# Designing a minibinder for RsbW

The target is the serine/threonine-protein kinase RsbW from Nocardia.

Target sequence: MDSARSDLPARTGSTVGIRVAAQPGQLMMLRALTETLALVAGFPIDGAVDIRLAVDEAATALVLDATPATSIDCVVDYDDTHVFVQVSGLCASRNVVERARLGWHVLRTLTTSVTFDRADYDPARGGYPITVRFLWSRIRTGGPNGSEGRRPH

Starting binder: SKEEKIKKLAEEYRKVYREFAPKFSGLIRKLLEAAARLKKNPDNSDTEEEYEKLLKENDDLYNEWYKVKEKFEELFSKIEQ

The predicted pose of the binder on its target:
Amino acid sequence: MDSARSDLPARTGSTVGIRVAAQPGQLMMLRALTETLALVAGFPIDGAVDIRLAVDEAATALVLDATPATSIDCVVDYDDTHVFVQVSGLCASRNVVERARLGWHVLRTLTTSVTFDRADYDPARGGYPITVRFLWSRIRTGGPNGSEGRRPH
Amino acid sequence: SKEEKIKKLAEEYRKVYREFAPKFSGLIRKLLEAAARLKKNPDNSDTEEEYEKLLKENDDLYNEWYKVKEKFEELFSKIEQ
Repeated sequence: MDSARSDLPARTGSTVGIRVAAQPGQLMMLRALTETLALVAGFPIDGAVDIRLAVDEAATALVLDATPATSIDCVVDYDDTHVFVQVSGLCASRNVVERARLGWHVLRTLTTSVTFDRADYDPARGGYPITVRFLWSRIRTGGPNGSEGRRPH
Repeated sequence: SKEEKIKKLAEEYRKVYREFAPKFSGLIRKLLEAAARLKKNPDNSDTEEEYEKLLKENDDLYNEWYKVKEKFEELFSKIEQ
């Protein structure tokens, strides 16, 4: 019996991932699923809309420069107090961050932190792997969580 | 300061997006319902027509949002100058 169970720190939460084709028409699906996921994770509607906006900004930037026939991946890790989101794709250039200048400032205003990872050209895949990572504190300020760090596995 | 102006612009951007958000969510819900009806009766031209109409409404709504986004990009540009 592992009652204390390598139960890792309270930060071990749920992980959900979604992959859509890197096409403008697929962004509506990502937007809907991301908002729903934030609500399921317990954010109020205003917080879920903010998370949707952040994902929308990152995914739009990646899709506009995407290598043809590739995908956008969005992974969300969340617990009682934080949401970590990673949006990634394969782009034709490394300049995606420069083109999303207002988007970068919006993401920085909406999140605790945002970072961009631009890898070297991947000849096997035909493009530059780009990842946007952001961290979000829960929108309900100071709300007591009786089950902080709970893992809804 | 320039940084404070940018933070304020980003906040206004977020506020305007929040005004669009219920409309986005409502249209997606209608689209999913129409897609389910079309899947149940794929040869029904009325059902297909309804689905295509909702797709166009969704595109129109996002195009409306993108026009707003473009105006914010212009304002951002002026602050950066």

All structures and binding outcomes here are computed predictions, not experimental measurements.

## Trial 1

Problem: Binder F76 packs against target R101, L102 and H105, while binder E73 grazes L102. What do E73P and F76V do?

Solution: Computed binding goes down. Valine keeps only the L102 contact, and proline may strain the binder's second helix. Either could be responsible.

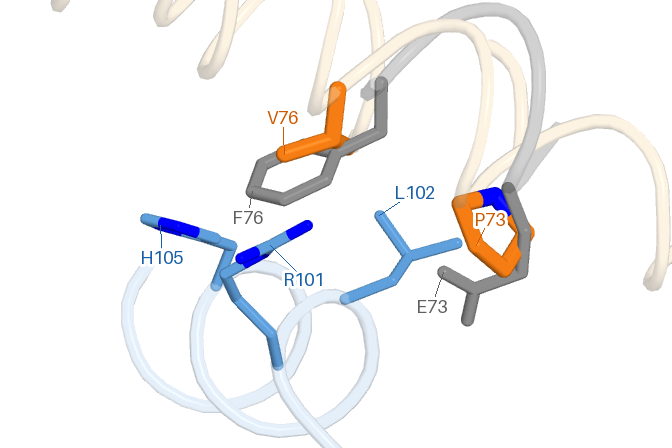
F76V and E73P near target R101, L102 and H105, with old side chains gray, new ones orange and target residues blue. These views use one predicted model apiece and draw its polar contacts as dashes; a bond that most other predictions lack is treated as absent in the text.

## Trial 2

Problem: Binder R14 and E80 form salt bridges with target D50 and R101, and binder Y17 and Y62 hydrogen-bond to target R52. How do R14E, Y17R, Y62I and E80M fare?

Solution: Predicted affinity decreases sharply, and no reliable binding arrangement emerges. Repulsion is a plausible cause, since the replacements put glutamate near target D50 and arginine near R52.

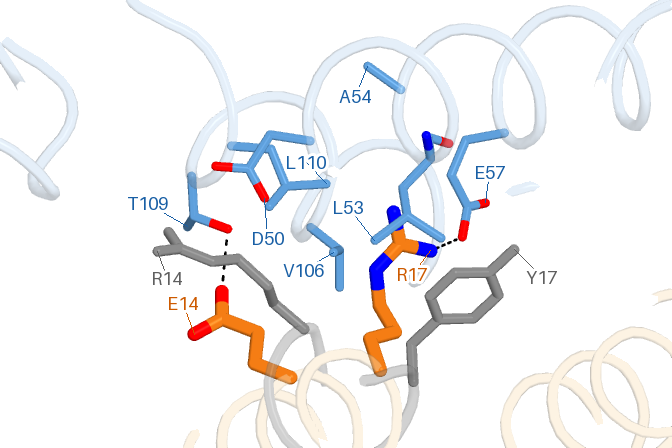
Y17R and R14E with target D50, L53, E57 and L110.

## Trial 3

Problem: Binder N63 has no lasting contact with the target. Does N63R matter?

Solution: Computed binding holds about level. Arginine finds no steady partner either, and the starting design stays.

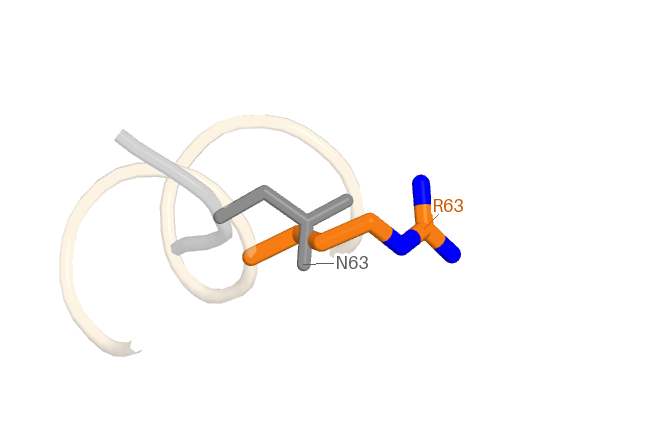
N63R, with no target residue close enough to draw.

## Trial 4

Problem: Binder Y17 and Y62 hydrogen-bond to target R52, binder S25 to E35, and binder Y66 to R31. What follows from Y17M, S25N, Y62K and Y66L?

Solution: The variant underperforms in silico, and its placement on the target is uncertain. Removing three rings at once may cost too much packing and hydrogen bonding.

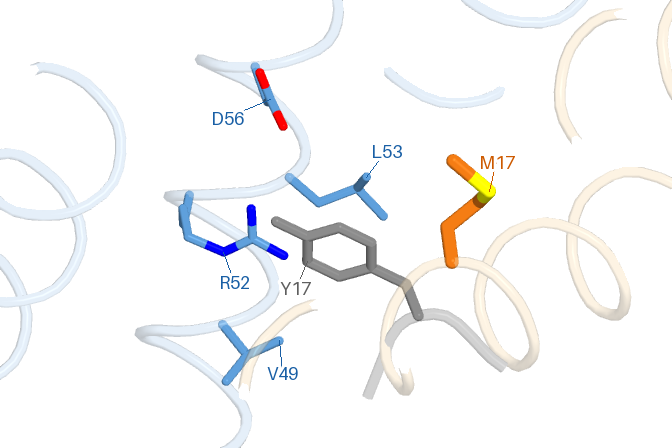
Y17M with target V49, R52, L53 and D56.

## Trial 5

Problem: Binder Y62 lies against target R31 and hydrogen-bonds to R52. What happens when Y62F removes its hydroxyl?

Solution: Predicted affinity increases, making this the best design so far. The ring now packs on target P24, L27 and T60, while binder Y17 gains packing against target R52 and D56. Without a hydroxyl to satisfy, the ring is probably freer to settle on this largely nonpolar patch.

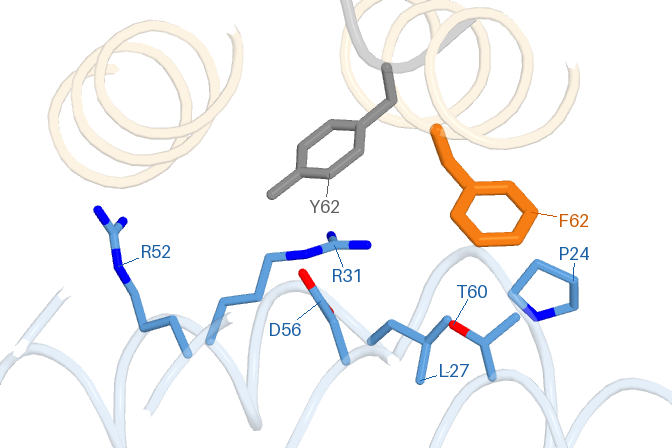
Y62F with target P24, L27, R31, R52 and T60.

## Trial 6

Problem: Binder A21 touches target V49, and binder Y66 now covers T60 and L64. Binder K69 pairs with target E57, and binder E73 hydrogen-bonds to the backbone of R101, L102 and G103. How do A21V, Y66I, K69L and E73Q compare?

Solution: Computed binding goes down. The salt bridge and backbone bonds disappear, isoleucine keeps only target L64, and valine merely brushes R52. Several losses probably add up.

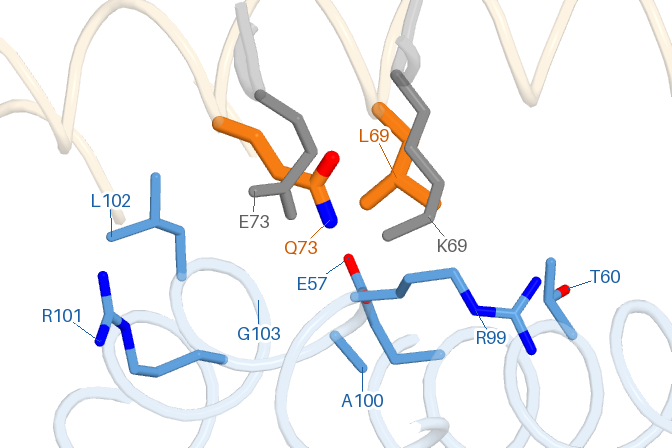
E73Q and K69L with target E57, R101, L102 and G103.

## Trial 7

Problem: Binder F62 covers target P24, L27 and T60, and binder W65 grazes E57. Binder F76 and E80 both contact target R101. What comes of F62M, W65Y, F76L and E80P?

Solution: Predicted affinity decreases. Methionine leaves the ring's patch for target R31, and proline loses the R101 salt bridge. Leucine keeps all of F76's partners, making it a less likely cause.

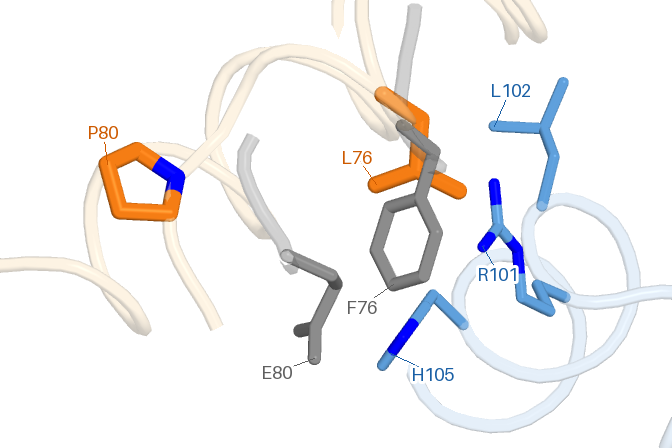
F76L and E80P with target R101, L102 and H105.

## Trial 8

Problem: Binder Y66 rests on target T60 and L64. What is the effect of Y66N alone?

Solution: This variant underperforms in silico. Asparagine makes no steady contact, and binder Y17 loses touch with target D56. A short polar side chain seems unable to cover the surface the ring does.

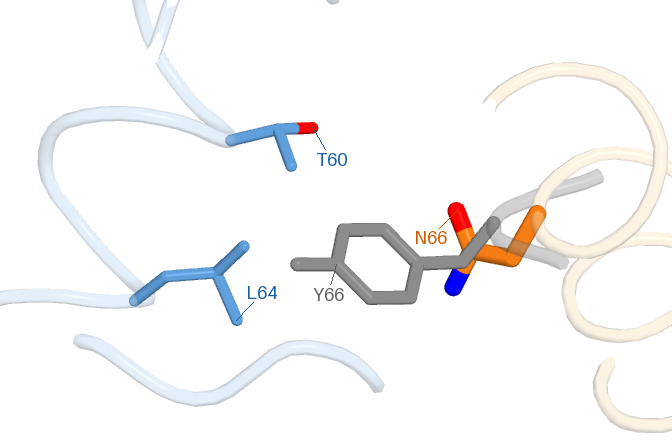
Y66N with target T60 and L64.

## Trial 9

Problem: Binder L9 packs on target L102, and binder K69 forms a salt bridge with E57. Where do L9G and K69R lead?

Solution: Predicted affinity is about unchanged, so neither is kept. Arginine preserves the bridge and reaches target L102, perhaps making up for the contact glycine loses.

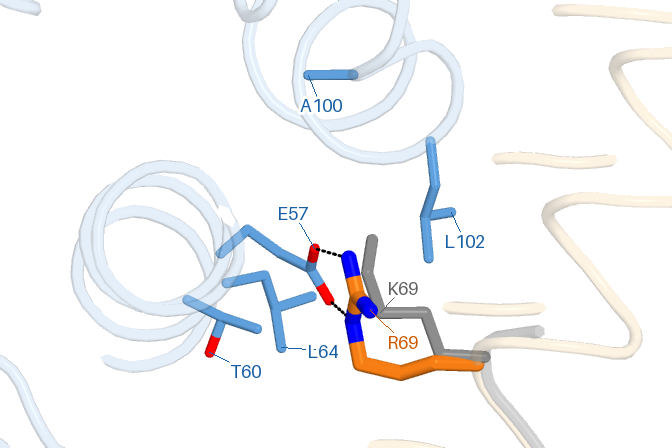
K69R with target E57 and L102.

## Trial 10

Problem: Binder R18 pairs with target D46 and D50, and binder S25 hydrogen-bonds to E35 and R52. What do R18D and S25H bring?

Solution: Computed binding goes down steeply. Aspartate pairs with target R52 instead, and histidine keeps only the E35 bond. A negative charge beside two target aspartates is probably unfavorable, though histidine's bulk may also matter.

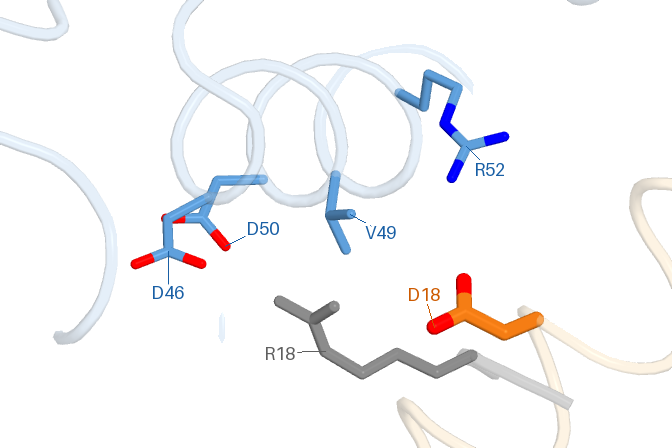
R18D with target D46, D50 and R52.

## Trial 11

Problem: Binder R18 bridges to target D46 and D50, while binder F76 covers R101, L102 and H105. What about R18M with F76L?

Solution: The variant performs much the same in silico and is not adopted. Leucine retains all three partners, while methionine only skims target V49. The R18 bridges thus seem dispensable, suggesting that their loss alone does not explain trial 10.

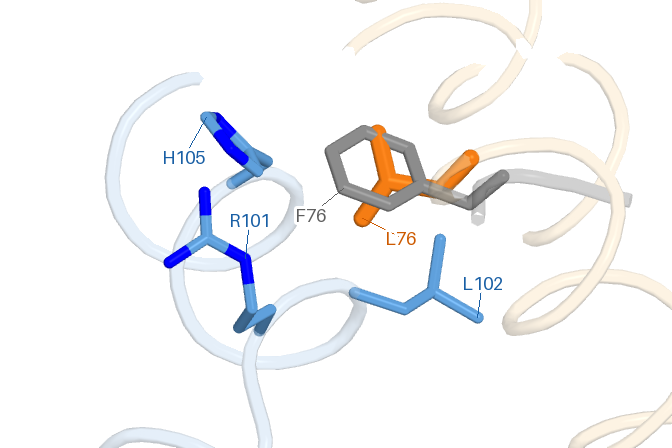
F76L with target R101, L102 and H105.

## Trial 12

Problem: Binder I6 touches target H105, and binder R14 pairs with D50. Binder Y17 spans target V49, R52, L53 and D56, and binder E73 bonds to the backbone around L102. How do I6N, R14Y, Y17V and E73S fare?

Solution: Predicted affinity decreases greatly, with no dependable placement of the binder. As in trial 2, R14 and Y17 go together, hinting that one or both anchor the first helix.

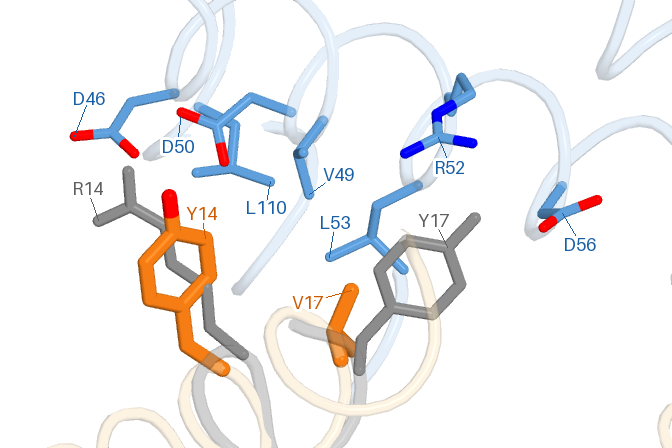
R14Y and Y17V, laid onto the earlier design's pose, with target D50, R52, L53 and D56.

## Trial 13

Problem: Binder F24 packs on target R31, binder N58 on M28, binder F72 on L102, and binder F76 on R101, L102 and H105. What results from F24L, N58M, F72V and F76I?

Solution: Computed binding goes down. Leucine shifts to target R52, and isoleucine keeps only L102, as valine did in trial 1. Side chains that branch near the backbone may lack the reach needed at position 76.

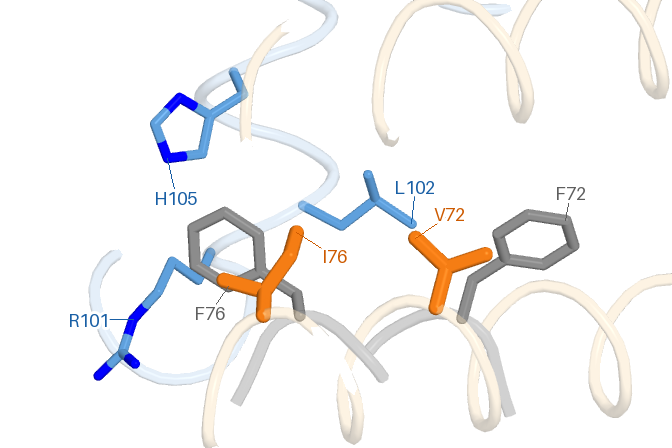
F76I and F72V with target R101, L102 and H105.

## Trial 14

Problem: Binder I6 lies against target H105, and binder D59 hardly reaches G25. What do I6K and D59L change?

Solution: The pair outperforms the best design so far in silico, and both carry forward. Leucine packs on target P24, while lysine only grazes H105. Extending the nonpolar contact beside binder F62 is the likelier benefit, although neither replacement is tested alone.

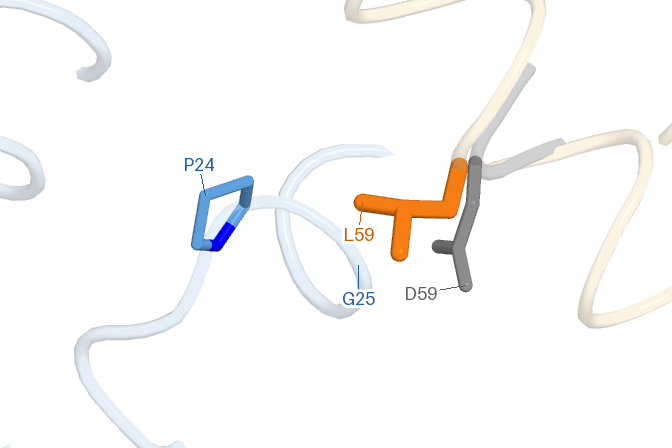
D59L with target P24 and G25.

## Trial 15

Problem: Binder A10 skims target L102 and H105, and binder S77 skims R101. Binder N58 touches target M28 and bonds to the G25 backbone, while binder L27 has no steady partner. How do A10V, L27I, N58D and S77I perform?

Solution: Computed binding goes up, and all four are kept. Valine packs on target V106 and T109, and aspartate forms a salt bridge with R31. Both plausibly help, whereas the two isoleucines add no contacts.

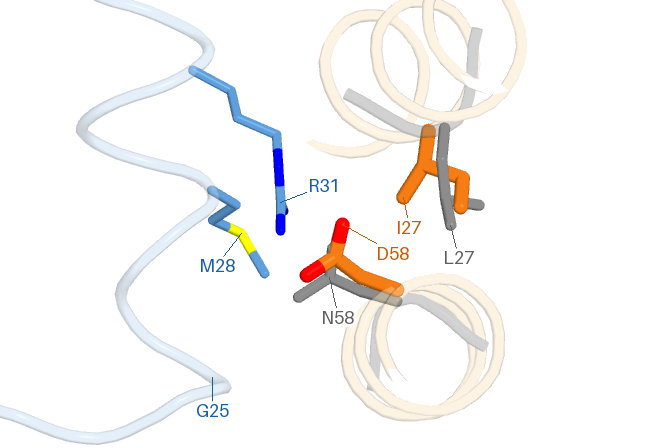
N58D and L27I with target G25, M28 and R31.

## Trial 16

Problem: Binder Y17 spans target V49, R52, L53 and D56, and binder I28 packs on R31 and A32. Binder W65 covers target D56 and T60, while binder E4 has no steady contact. What follows from E4N, Y17E, I28K and W65Y?

Solution: Predicted affinity decreases markedly. Glutamate pairs with target R52 but loses V49 and D56, lysine barely reaches A32, and tyrosine trades packing for a hydrogen bond to D56. The new polar contacts apparently cannot offset the lost packing.

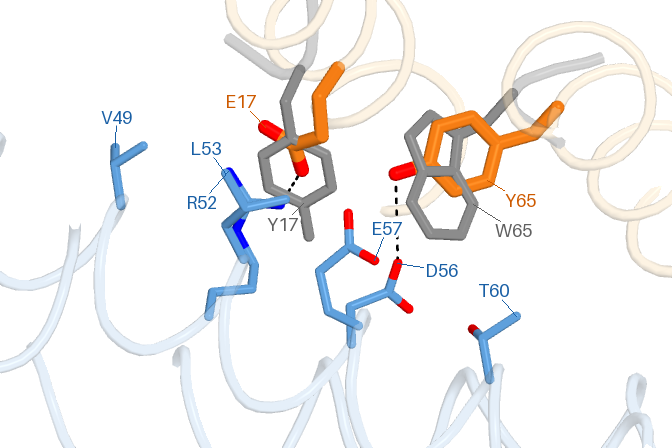
Y17E and W65Y with target V49, R52, D56 and T60.

## What the predictions favor

The best design comes from trial 15 and carries I6K, A10V, L27I, N58D, D59L, Y62F and S77I. Its predicted affinity is far above the starting design's, and its interface is modelled with confidence.

Final binder: SKEEKKKKLVEEYRKVYREFAPKFSGIIRKLLEAAARLKKNPDNSDTEEEYEKLLKEDLDLFNEWYKVKEKFEELFIKIEQ

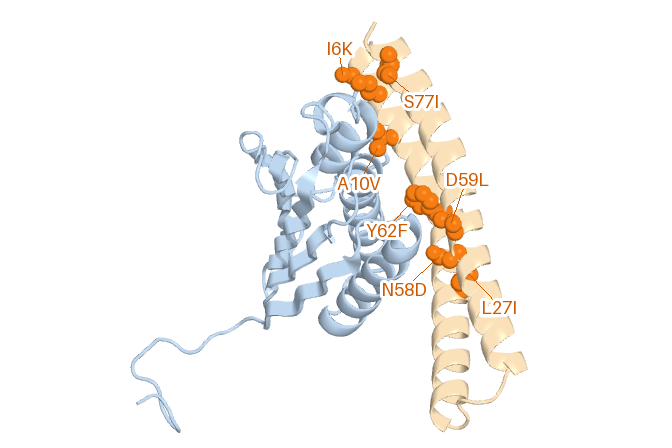
The final complex, with the target pale blue, the binder pale orange and side chains that differ from the start as orange spheres.

Single replacements give the clearest lessons. The predictions favor phenylalanine over tyrosine at binder position 62, against target P24, L27 and T60, and tyrosine over asparagine at 66, against T60 and L64.

Grouped replacements suggest the rest. On the binder's first helix, the predictions favor valine at 10 for target V106 and T109, arginine at 14 for D50, and tyrosine at 17 for the stretch from V49 to D56. On the second, they favor aspartate at 58 for target R31, leucine at 59 for P24, a positive charge at 69 for E57, and phenylalanine or leucine at 76 for R101, L102 and H105. Glutamates at binder 73 and 80 supply backbone hydrogen bonds and a salt bridge around target R101.

The predictions argue against acidic residues at binder 14 and 18, removing the ring at 17, valine or isoleucine at 76, and prolines in the second helix.